Designing a minibinder against a Flavobacteriales uroporphyrinogen III synthase domain

This site posed a problem of mixed chemistry. Its loops and helices presented backbone groups, serine and threonine hydroxyls, charged side chains and small nonpolar patches close together. A binder had to cover that surface while replacing the hydrogen bonds its polar groups would otherwise make with water.

The target was a tetrapyrrole biosynthesis protein from Flavobacteriales containing a uroporphyrinogen III synthase domain, and the binder had 66 residues. All structures and binding effects described here were computed, and none was measured.

Target sequence: MASENEPRDMVEVLSTRRLDASALAELAESGIRCTAHDFVDIVPREHARKIQFQPGERIVLVSSQNALHALDWNGVQVRCVGEKTADKLRSRGAQVLSVHSGAASMSEHAVTLGETCTFVCGSTRMPTVEDTFARTGGELEVVEVYDTLHASRRMDGPWDGILFFSPSGVRSYHASNAQLAPSFCIGATTGAVAQSFGHPVVLASKSTKLSVVRAAIEHFRS

Starting binder: KELKEDYQKEFSKENFDNPEEMAEALYIELIADGLTQKEAEKIVKENLEELKDEMPGIKEILEYLS

Structure prediction before any mutation:
């Protein structure tokens, strides 16, 4: 129950992705109470924790930060895509041998060196690494260590507004929830799906989490 | 068309650390929409063509998809 000095309850907003502290602070300063839950989640597979890599036997290839939480990286020799992923792998104890701008160049580099590789990846992916190794005859093991899943959950409302950040997030929300409310959508594709479920849609001015937050703040400003 | 333009706005370089993650995020959404692998790859290619000179690695992805 709100205090007896409040004229009404605060604006209640559901975010379908967790937000950082500064975004939550902007919402709170504007009189908006935000509840957050990740409706699409990266779920590590149980078997990944049992994988062991002998030093010097296999080079592990990584094309996505999403693989980082699925494995113990200490002492693992890796080639990866992107400097942020490389930094995170190093901080987890991996030996990063090289950093590449893309999965094809990473794969060609490893094949040129004659390396026997293990590609550690998600269950849904573009086949870039596999196709590169198949074309060149290199030896590749593929290990799927995470899934990208709907993590739908019933969220007791009522909500004055809902923040959506992807089409999958909208569908995941509606797998367990029926409430319609003004929705603040990261882009038009997300908005179209929200609209198809019956939401009023406000599109963020930019396709960023912060712009979605600010669209909600602007909407509720009295 | 209009779907292509909508996906491009949502999958800008400001939201991703590298073009491989950007392409995969779009691909995953298209597969979730029920597109086949070939259909999803075509749309990923079309969305990335406009950015090929702005980020390292986009040309590499486009070559794979061609």
């Amino acid at each position: 129950m709100a205090s007896e000095n409040e004229p009404r309850d605060m604006v209640e907003v559901l975010s379908t992705r967790r937000l950082d502290a500064s975004a939550l602070a902007e919402l709170a300063e504007s009189g908006i109470r935000c509840t957050a839950h990740d409706f699409v989640d990266i779920v590590p597979r149980e078997h990944a924790r049992k994988i062991q890599f002998q030093p010097g036997e296999r080079i592990v290839l990584v094309s996505s930060q999403n693989a980082l939480h699925a494995l113990d990286w200490n002492g693992v020799q890796v080639r990866c895509v992107g400097e942020k992923t490389a930094d995170k792998l190093r901080s987890r104890g991996a030996q990063v041998l090289s950093v590449h701008s893309g999965a094809a160049s990473m794969s060609e580099h490893a094949v040129t060196l004659g390396e026997t590789c293990t590609f550690v990846c998600g269950s849904t992916r573009m086949p870039t690494v596999e196709d590169t190794f198949a074309r060149t005859g290199g030896e590749l093991e593929v290990v799927e260590v995470y899934d990208t899943l709907h993590a739908s959950r019933r969220m007791d409302g009522p909500w004055d507004g809902i923040l959506f950040f992807s089409p999958s997030g909208v569908r995941s929300y509606h797998a367990s929830n029926a409430q319609l409310a003004p929705s603040f959508c990261i882009g038009a594709t997300t908005g179209a799906v929200a609209q198809s479920f019956g939401h009023p849609v406000v599109l963020a001015s930019k396709s960023t989490k912060l712009s979605v937050v600010r669209a909600a703040i602007e909407h509720f400003r009295s | 068309k209009e779907l292509k333009e909508d996906y491009q706005k949502e999958f800008s370089k400001e939201n991703f650390d590298n073009p491989e993650e950007m392409a995969e995020a779009l691909y995953i959404e298209l597969i979730a929409d029920g597109l086949t692998q070939k259909e999803a790859e075509k749309i990923v290619k079309e969305n990335l063509e406009e950015l090929k000179d702005e980020m390292p690695g986009i040309k590499e992805i486009l070559e794979y998809l061609s």

Each mutant was built on the best design so far, called the baseline, and compared with it. Substitutions always refer to the binder.

1. Glu21His altered a first-helix glutamate that lay against target Gln65 and hydrogen bonded to its side chain and backbone. The modelled interaction became much weaker. The mutant could not be placed with confidence, perhaps because a shorter, stiffer histidine could not reproduce both bonds.

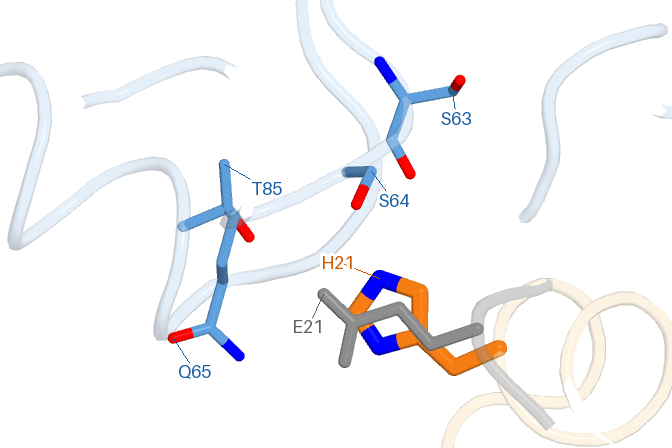
Glu21His is overlaid on the earlier pose near target Ser63, Ser64, Gln65 and Thr85, with the old side chain gray, the new one orange and target residues blue. Only one of the repeated predictions is pictured each time, with dashes for its possible hydrogen bonds; the text goes by what most predictions agree on, which may be fewer bonds.

2. Gln8Ser shortened a residue in the binder's N-terminal loop that had no regular contact with the target. The modelled interaction grew stronger, and this mutant became the baseline. Serine made no regular contact either, although binder Tyr27 now reached target Thr124. The contacts offered no direct explanation for the gain.

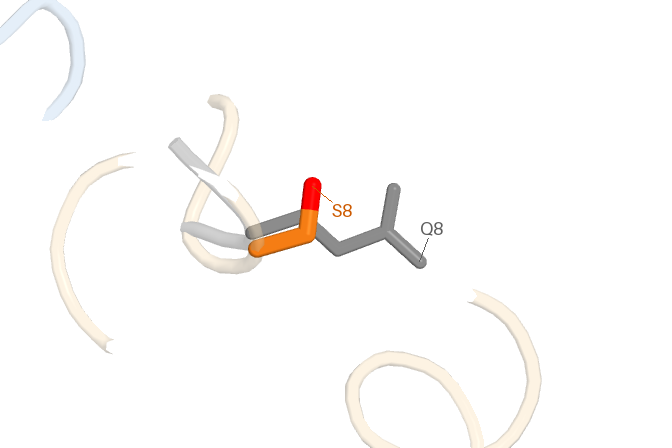
Gln8Ser is shown with no target residue close enough to draw.

3. Asp33Phe replaced a first-helix aspartate that formed a salt bridge with target Arg171. The result was a weaker modelled interaction. The ring rested against the arginine, but apparently did not make up for the lost charge pair. Elsewhere, binder Glu24 gained contacts with target Arg125 and Met126, while binder Tyr27 left target Thr124.

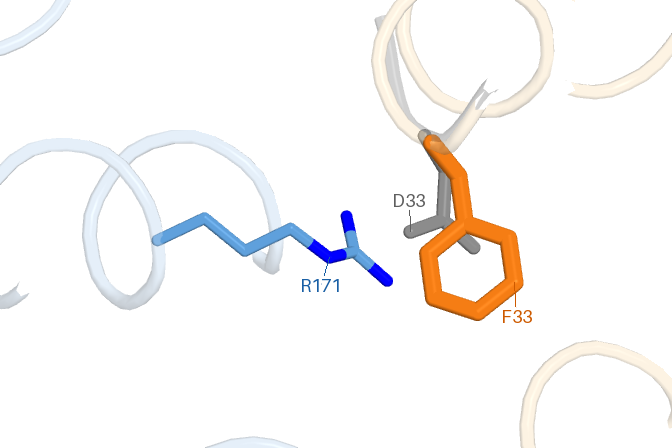
Asp33Phe is shown beside target Arg171.

4. Glu5Asn changed a loop residue that only grazed target Thr189. The modelled interaction stayed about the same, so the baseline was retained. Asparagine sat more fully against the threonine, a contact that seemed to add little.

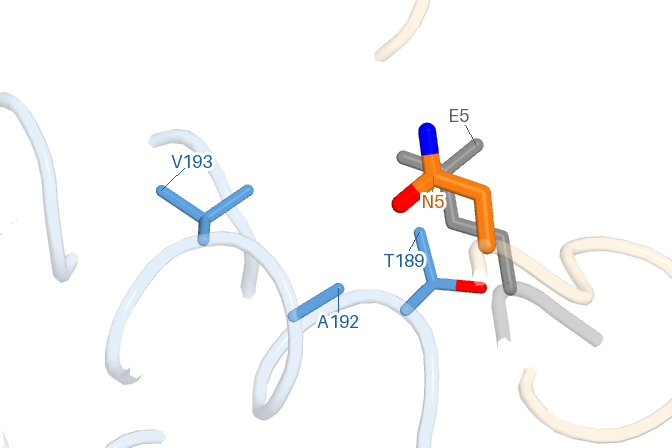
Glu5Asn is shown with target Thr189, Ala192 and Val193.

5. Glu20Met and Tyr27Asp came together in the first helix. Glu20 had touched target Val81 and Ala103, hydrogen bonding to the latter's backbone, while Tyr27 lay across target Thr124, Arg125 and Met126. The modelled interaction weakened sharply, and no reliable pose emerged. Losing either the polar side chain or the broad aromatic surface could have been responsible.

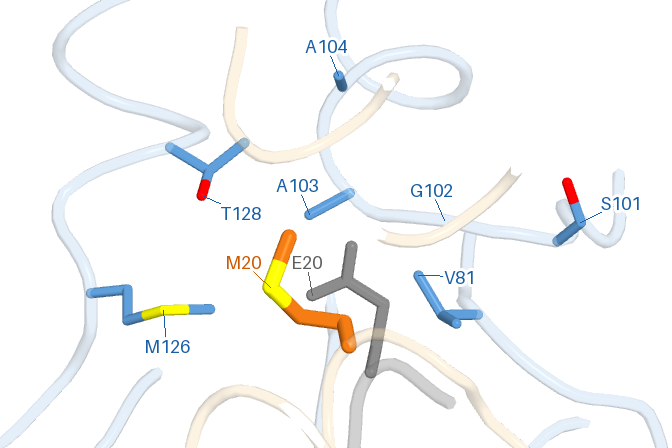
Glu20Met is overlaid on the earlier pose among target Val81, Ala103, Met126 and their neighbours.

6. Leu3Glu and Asp17Trp changed two loop residues. Leu3 had no consistent partner in this baseline, whereas Asp17 formed a salt bridge with target Lys84. Together they weakened the modelled interaction. The pose shifted, with tryptophan spread over target Gln65, Leu68, Lys84, Thr85 and Lys88, and Glu3 making no lasting contact. The wider footprint may not have repaid the lost salt bridge, although neither substitution was tested alone.

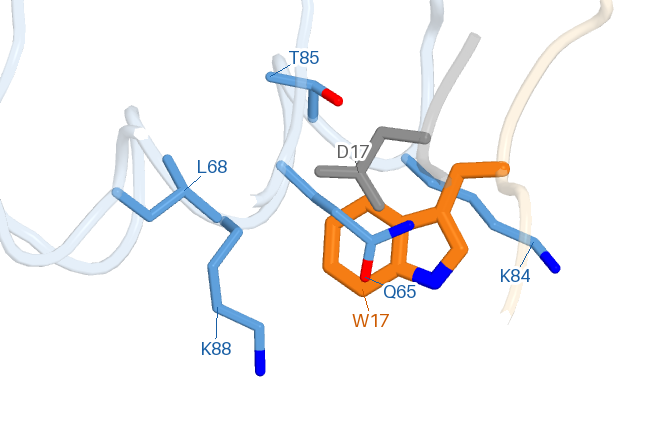
Asp17Trp is shown with target Gln65, Leu68, Lys84, Thr85 and Lys88, the old binder overlaid on the new pose.

7. Tyr7Phe removed the hydroxyl from a loop residue resting on target Thr189, and Asp33Phe removed the salt bridge partner of target Arg171. The modelled interaction came out weaker. Phe7 reached target Pro167 as well as Thr189, but Phe33 only brushed the arginine. Since Asp33Phe had been unfavourable alone, Tyr7Phe evidently failed to rescue it.

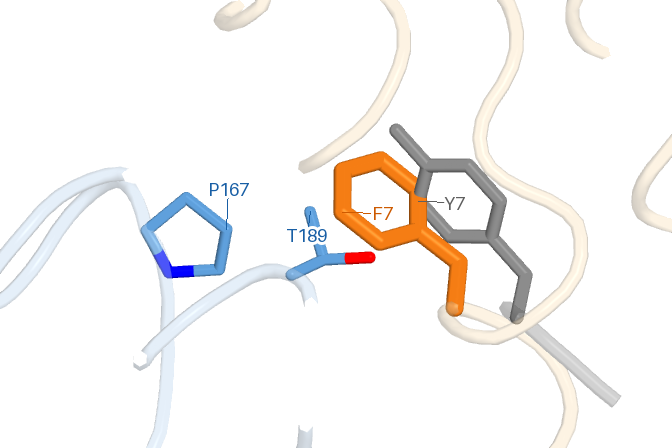
Tyr7Phe is shown with target Pro167 and Thr189.

8. Glu24Lys and Glu29Gln altered two acids in the first helix. Glu24 lightly touched target Ser64, Thr124 and Tyr146, while Glu29 hydrogen bonded to target Ser166 and Ser168, including the latter's backbone. The modelled interaction was far weaker, with no dependable placement. Lysine might have been repelled by nearby target Arg125, and a neutral amide accepts hydrogen bonds less strongly than a carboxylate. The two effects could not be separated.

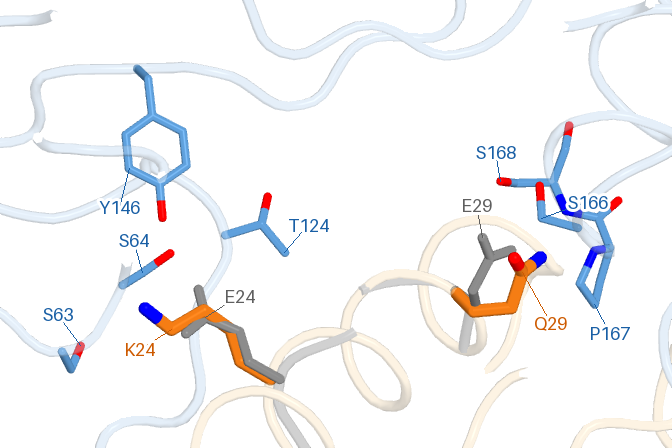
Glu24Lys and Glu29Gln are overlaid on the earlier pose near target Ser64, Thr124, Tyr146, Ser166 and Ser168.

9. Glu21Gln and Glu29Thr neutralised the residues that hydrogen bonded to target Gln65 and to target Ser166 and Ser168, respectively. A large weakening of the modelled interaction followed, and the pose was uncertain. Glutamine preserved length without charge, and threonine preserved neither. The result suggested that at least one of these carboxylates mattered.

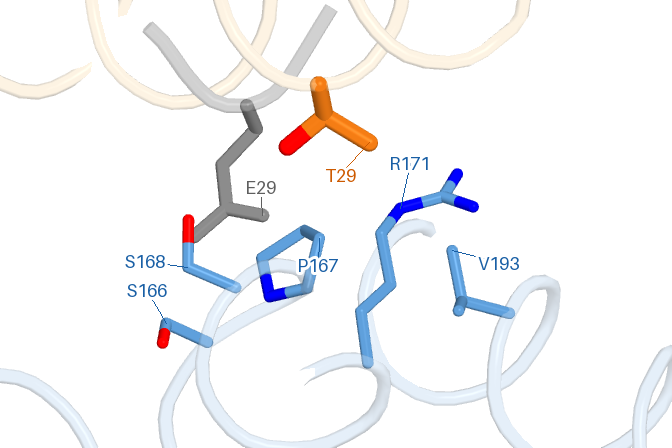
Glu29Thr is shown with target Ser166, Pro167, Ser168, Arg171 and Val193.

10. Glu29Phe, on its own, put an aromatic ring in place of the acid bonded to target Ser166 and Ser168. This made the modelled interaction weaker. The ring settled against target Pro167 and Thr189 but could not supply the serine hydrogen bonds. A preference for a carboxylate here fitted all three replacements tried.

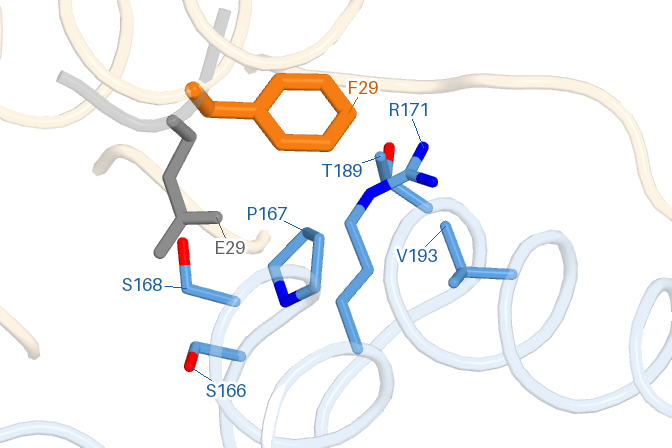
Glu29Phe is shown among target Ser166, Pro167, Ser168, Arg171, Thr189 and Val193.

11. Asp33Phe was paired with Glu41Leu. Asp33 held the salt bridge to target Arg171, and Glu41, in the second helix, just reached target Pro127. The modelled interaction strengthened, and both substitutions entered the baseline. Phe33 lay against the arginine, and Leu41 covered target Met126 and Pro127. Because Asp33Phe alone had been unfavourable on the same baseline, the gain pointed to leucine, whose hydrocarbon side chain probably suited this nonpolar patch better than an acid.

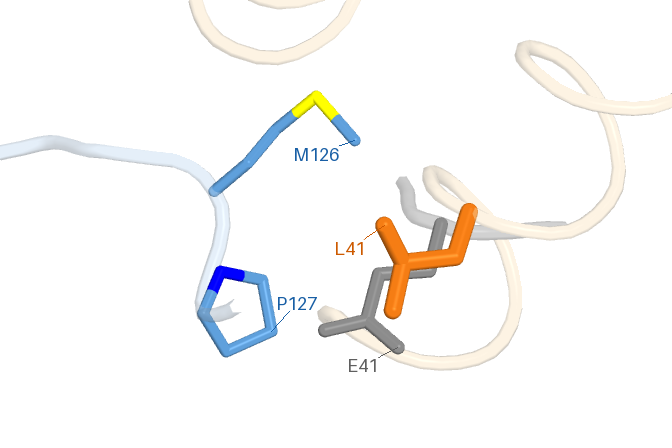
Glu41Leu is shown with target Met126 and Pro127.

12. Asn15Ile and Asn18Asp changed the loop before the first helix. Asn15 had hydrogen bonded to the backbone of target Ser207, and Asn18 skimmed target Val81 and Gly82. The modelled interaction became considerably weaker. Ile15 only grazed target Arg17 and Ile186, and Asp18 remained marginal. Binder Ser12 picked up a bond to target Ser207, but binder Glu20 lost its bond to target Ala103. Either the missing amide or the added charge may have unsettled the loop.

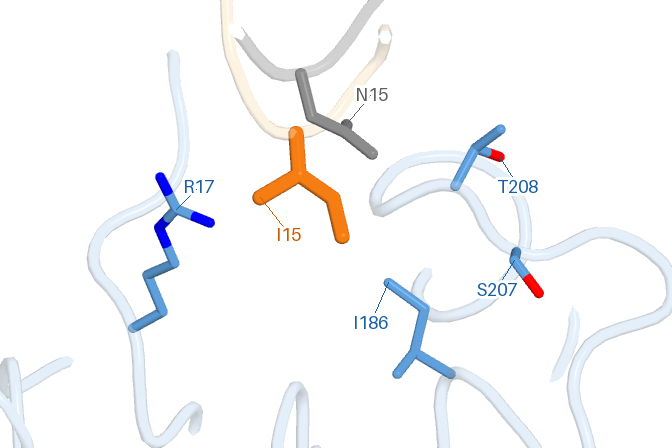
Asn15Ile is shown with target Arg17, Ile186, Ser207 and Thr208.

13. Pro19Ala and Glu20Gln lay at the start of the first helix. Pro19 had no regular target contact, while Glu20 touched target Val81 and Ala103 and bonded to the latter's backbone. The pair gave a stronger modelled interaction and was carried forward. Gln20 kept those contacts, and Ala19 made none. Elsewhere, binder Asp6 gained a backbone hydrogen bond to target Thr189, and binder Ile31 reached target Thr124. A neutral amide may have been easier to bury, or alanine may have let the helix adjust, but neither could be credited alone.

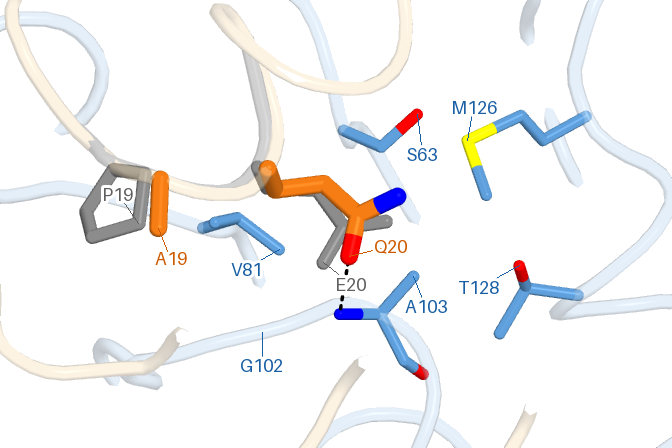
Pro19Ala and Glu20Gln are shown near target Val81, Gly102, Ala103 and Met126.

14. Ile61Tyr enlarged a third-helix residue that had only slight contact with target Met126. The modelled interaction was much weaker. Tyrosine did press against the methionine, but binder Gln20 lost its packing on target Ala103, and contacts in the N-terminal loop rearranged. The larger ring may have crowded neighbouring parts of the interface.

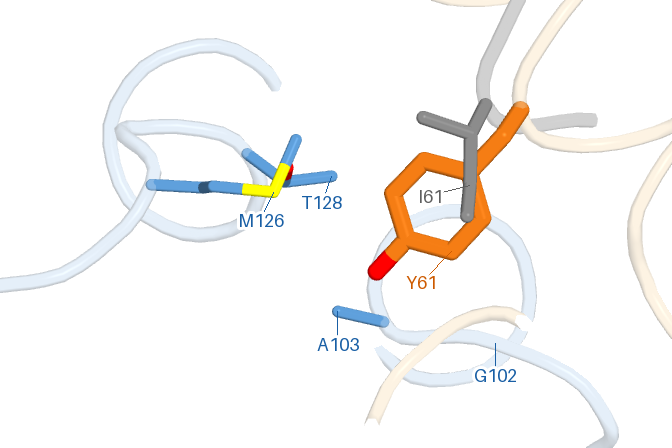
Ile61Tyr is shown with target Gly102, Ala103, Met126 and Thr128.

15. Gln20Met exchanged the amide beside target Val81 and Ala103 for a nonpolar side chain of similar length. The modelled interaction weakened greatly, leaving no trustworthy pose. Glutamate and glutamine had both hydrogen bonded to the target Ala103 backbone, which methionine's side chain is poorly equipped to do. This also suggested that methionine could have been enough to explain mutant 5.

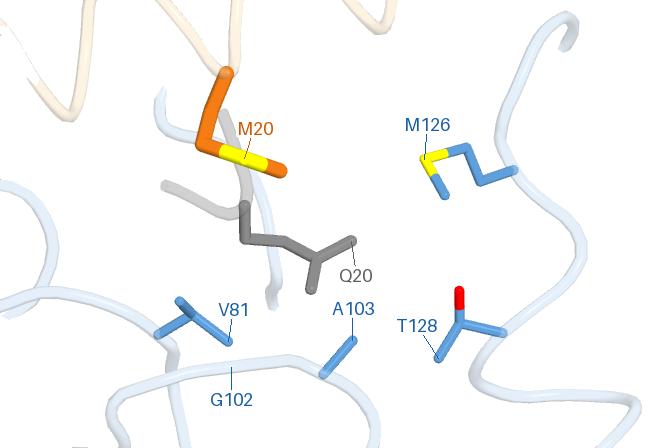
Gln20Met is overlaid on the earlier pose near target Val81, Gly102, Ala103, Met126 and Thr128.

16. Glu10Asp shortened a loop acid that lay along target Ile186 to Thr190, hydrogen bonding to the backbone from Gly187 onward and to the Thr190 side chain. The modelled interaction was essentially unchanged, and Glu10 stayed. Aspartate had less reach but kept the bonds to target Thr189 and Thr190, which suggested that these were the main contribution.

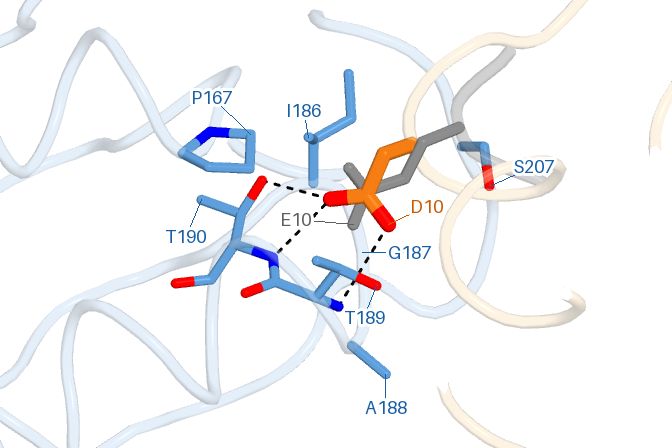
Glu10Asp is shown beside target Ile186 to Thr190, with Pro167 and Ser207.

17. Leu3Phe was combined with Tyr27Leu. In this baseline, Leu3 nestled among target Gly191, Ala192, Gln195, Val201 and Leu203, with a backbone hydrogen bond to Gln195, while Tyr27 lay on target Arg125 and Met126. The modelled interaction got weaker. Phe3 had no sustained target contact, whereas Leu27 kept both partners. The ring may have fitted the leucine's pocket poorly, though the smaller residue at position 27 could also have contributed.

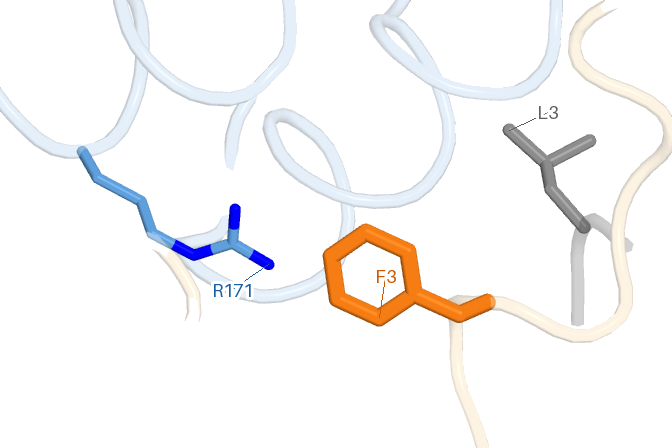
Leu3Phe is shown with target Arg171, the old binder overlaid on the new pose.

The best design was mutant 13, which carried Gln8Ser, Pro19Ala, Glu20Gln, Asp33Phe and Glu41Leu. Its modelled interaction was far stronger than that of the starting binder, and its interface was predicted with confidence.

Final binder: KELKEDYSKEFSKENFDNAQEMAEALYIELIAFGLTQKEALKIVKENLEELKDEMPGIKEILEYLS

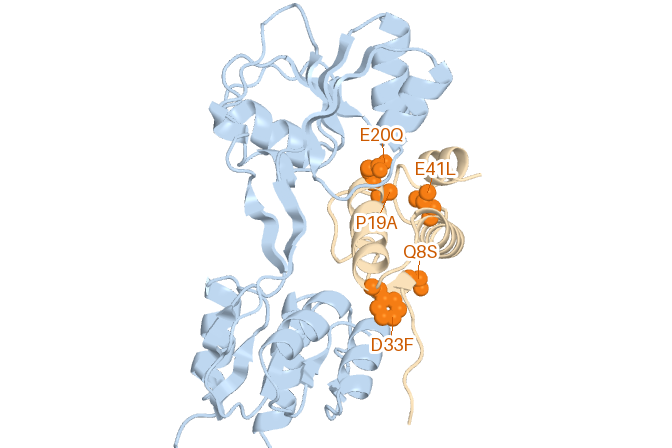
The final complex is shown with the target pale blue, the binder pale orange and side chains that differ from the start as orange spheres.

The predictions favoured polar side chains wherever the target offered backbone groups or hydroxyls. The clearest cases were glutamine or glutamate at binder position 20 for target Ala103, Glu21 for target Gln65, and Glu29 for target Ser168, where the final model also showed a salt bridge to target Arg171. Either acid served at position 10, beside target Thr189 and Thr190. Paired substitutions gave less certain support to binder Asn15 at target Ser207 and binder Asp17 at target Lys84.

Nonpolar packing was favoured at binder Leu41, over target Met126 and Pro127, and more tentatively at Leu3 and Tyr27. Binder Glu60 and Tyr64 also contributed hydrogen bonds but were never varied. The predictions argued against methionine at position 20, histidine at 21, phenylalanine at 29 and tyrosine at 61, and Phe33 appeared in an improved design only alongside Leu41. Overall, they favoured preserving the polar anchors and adding modest hydrophobic bulk where the target was itself nonpolar.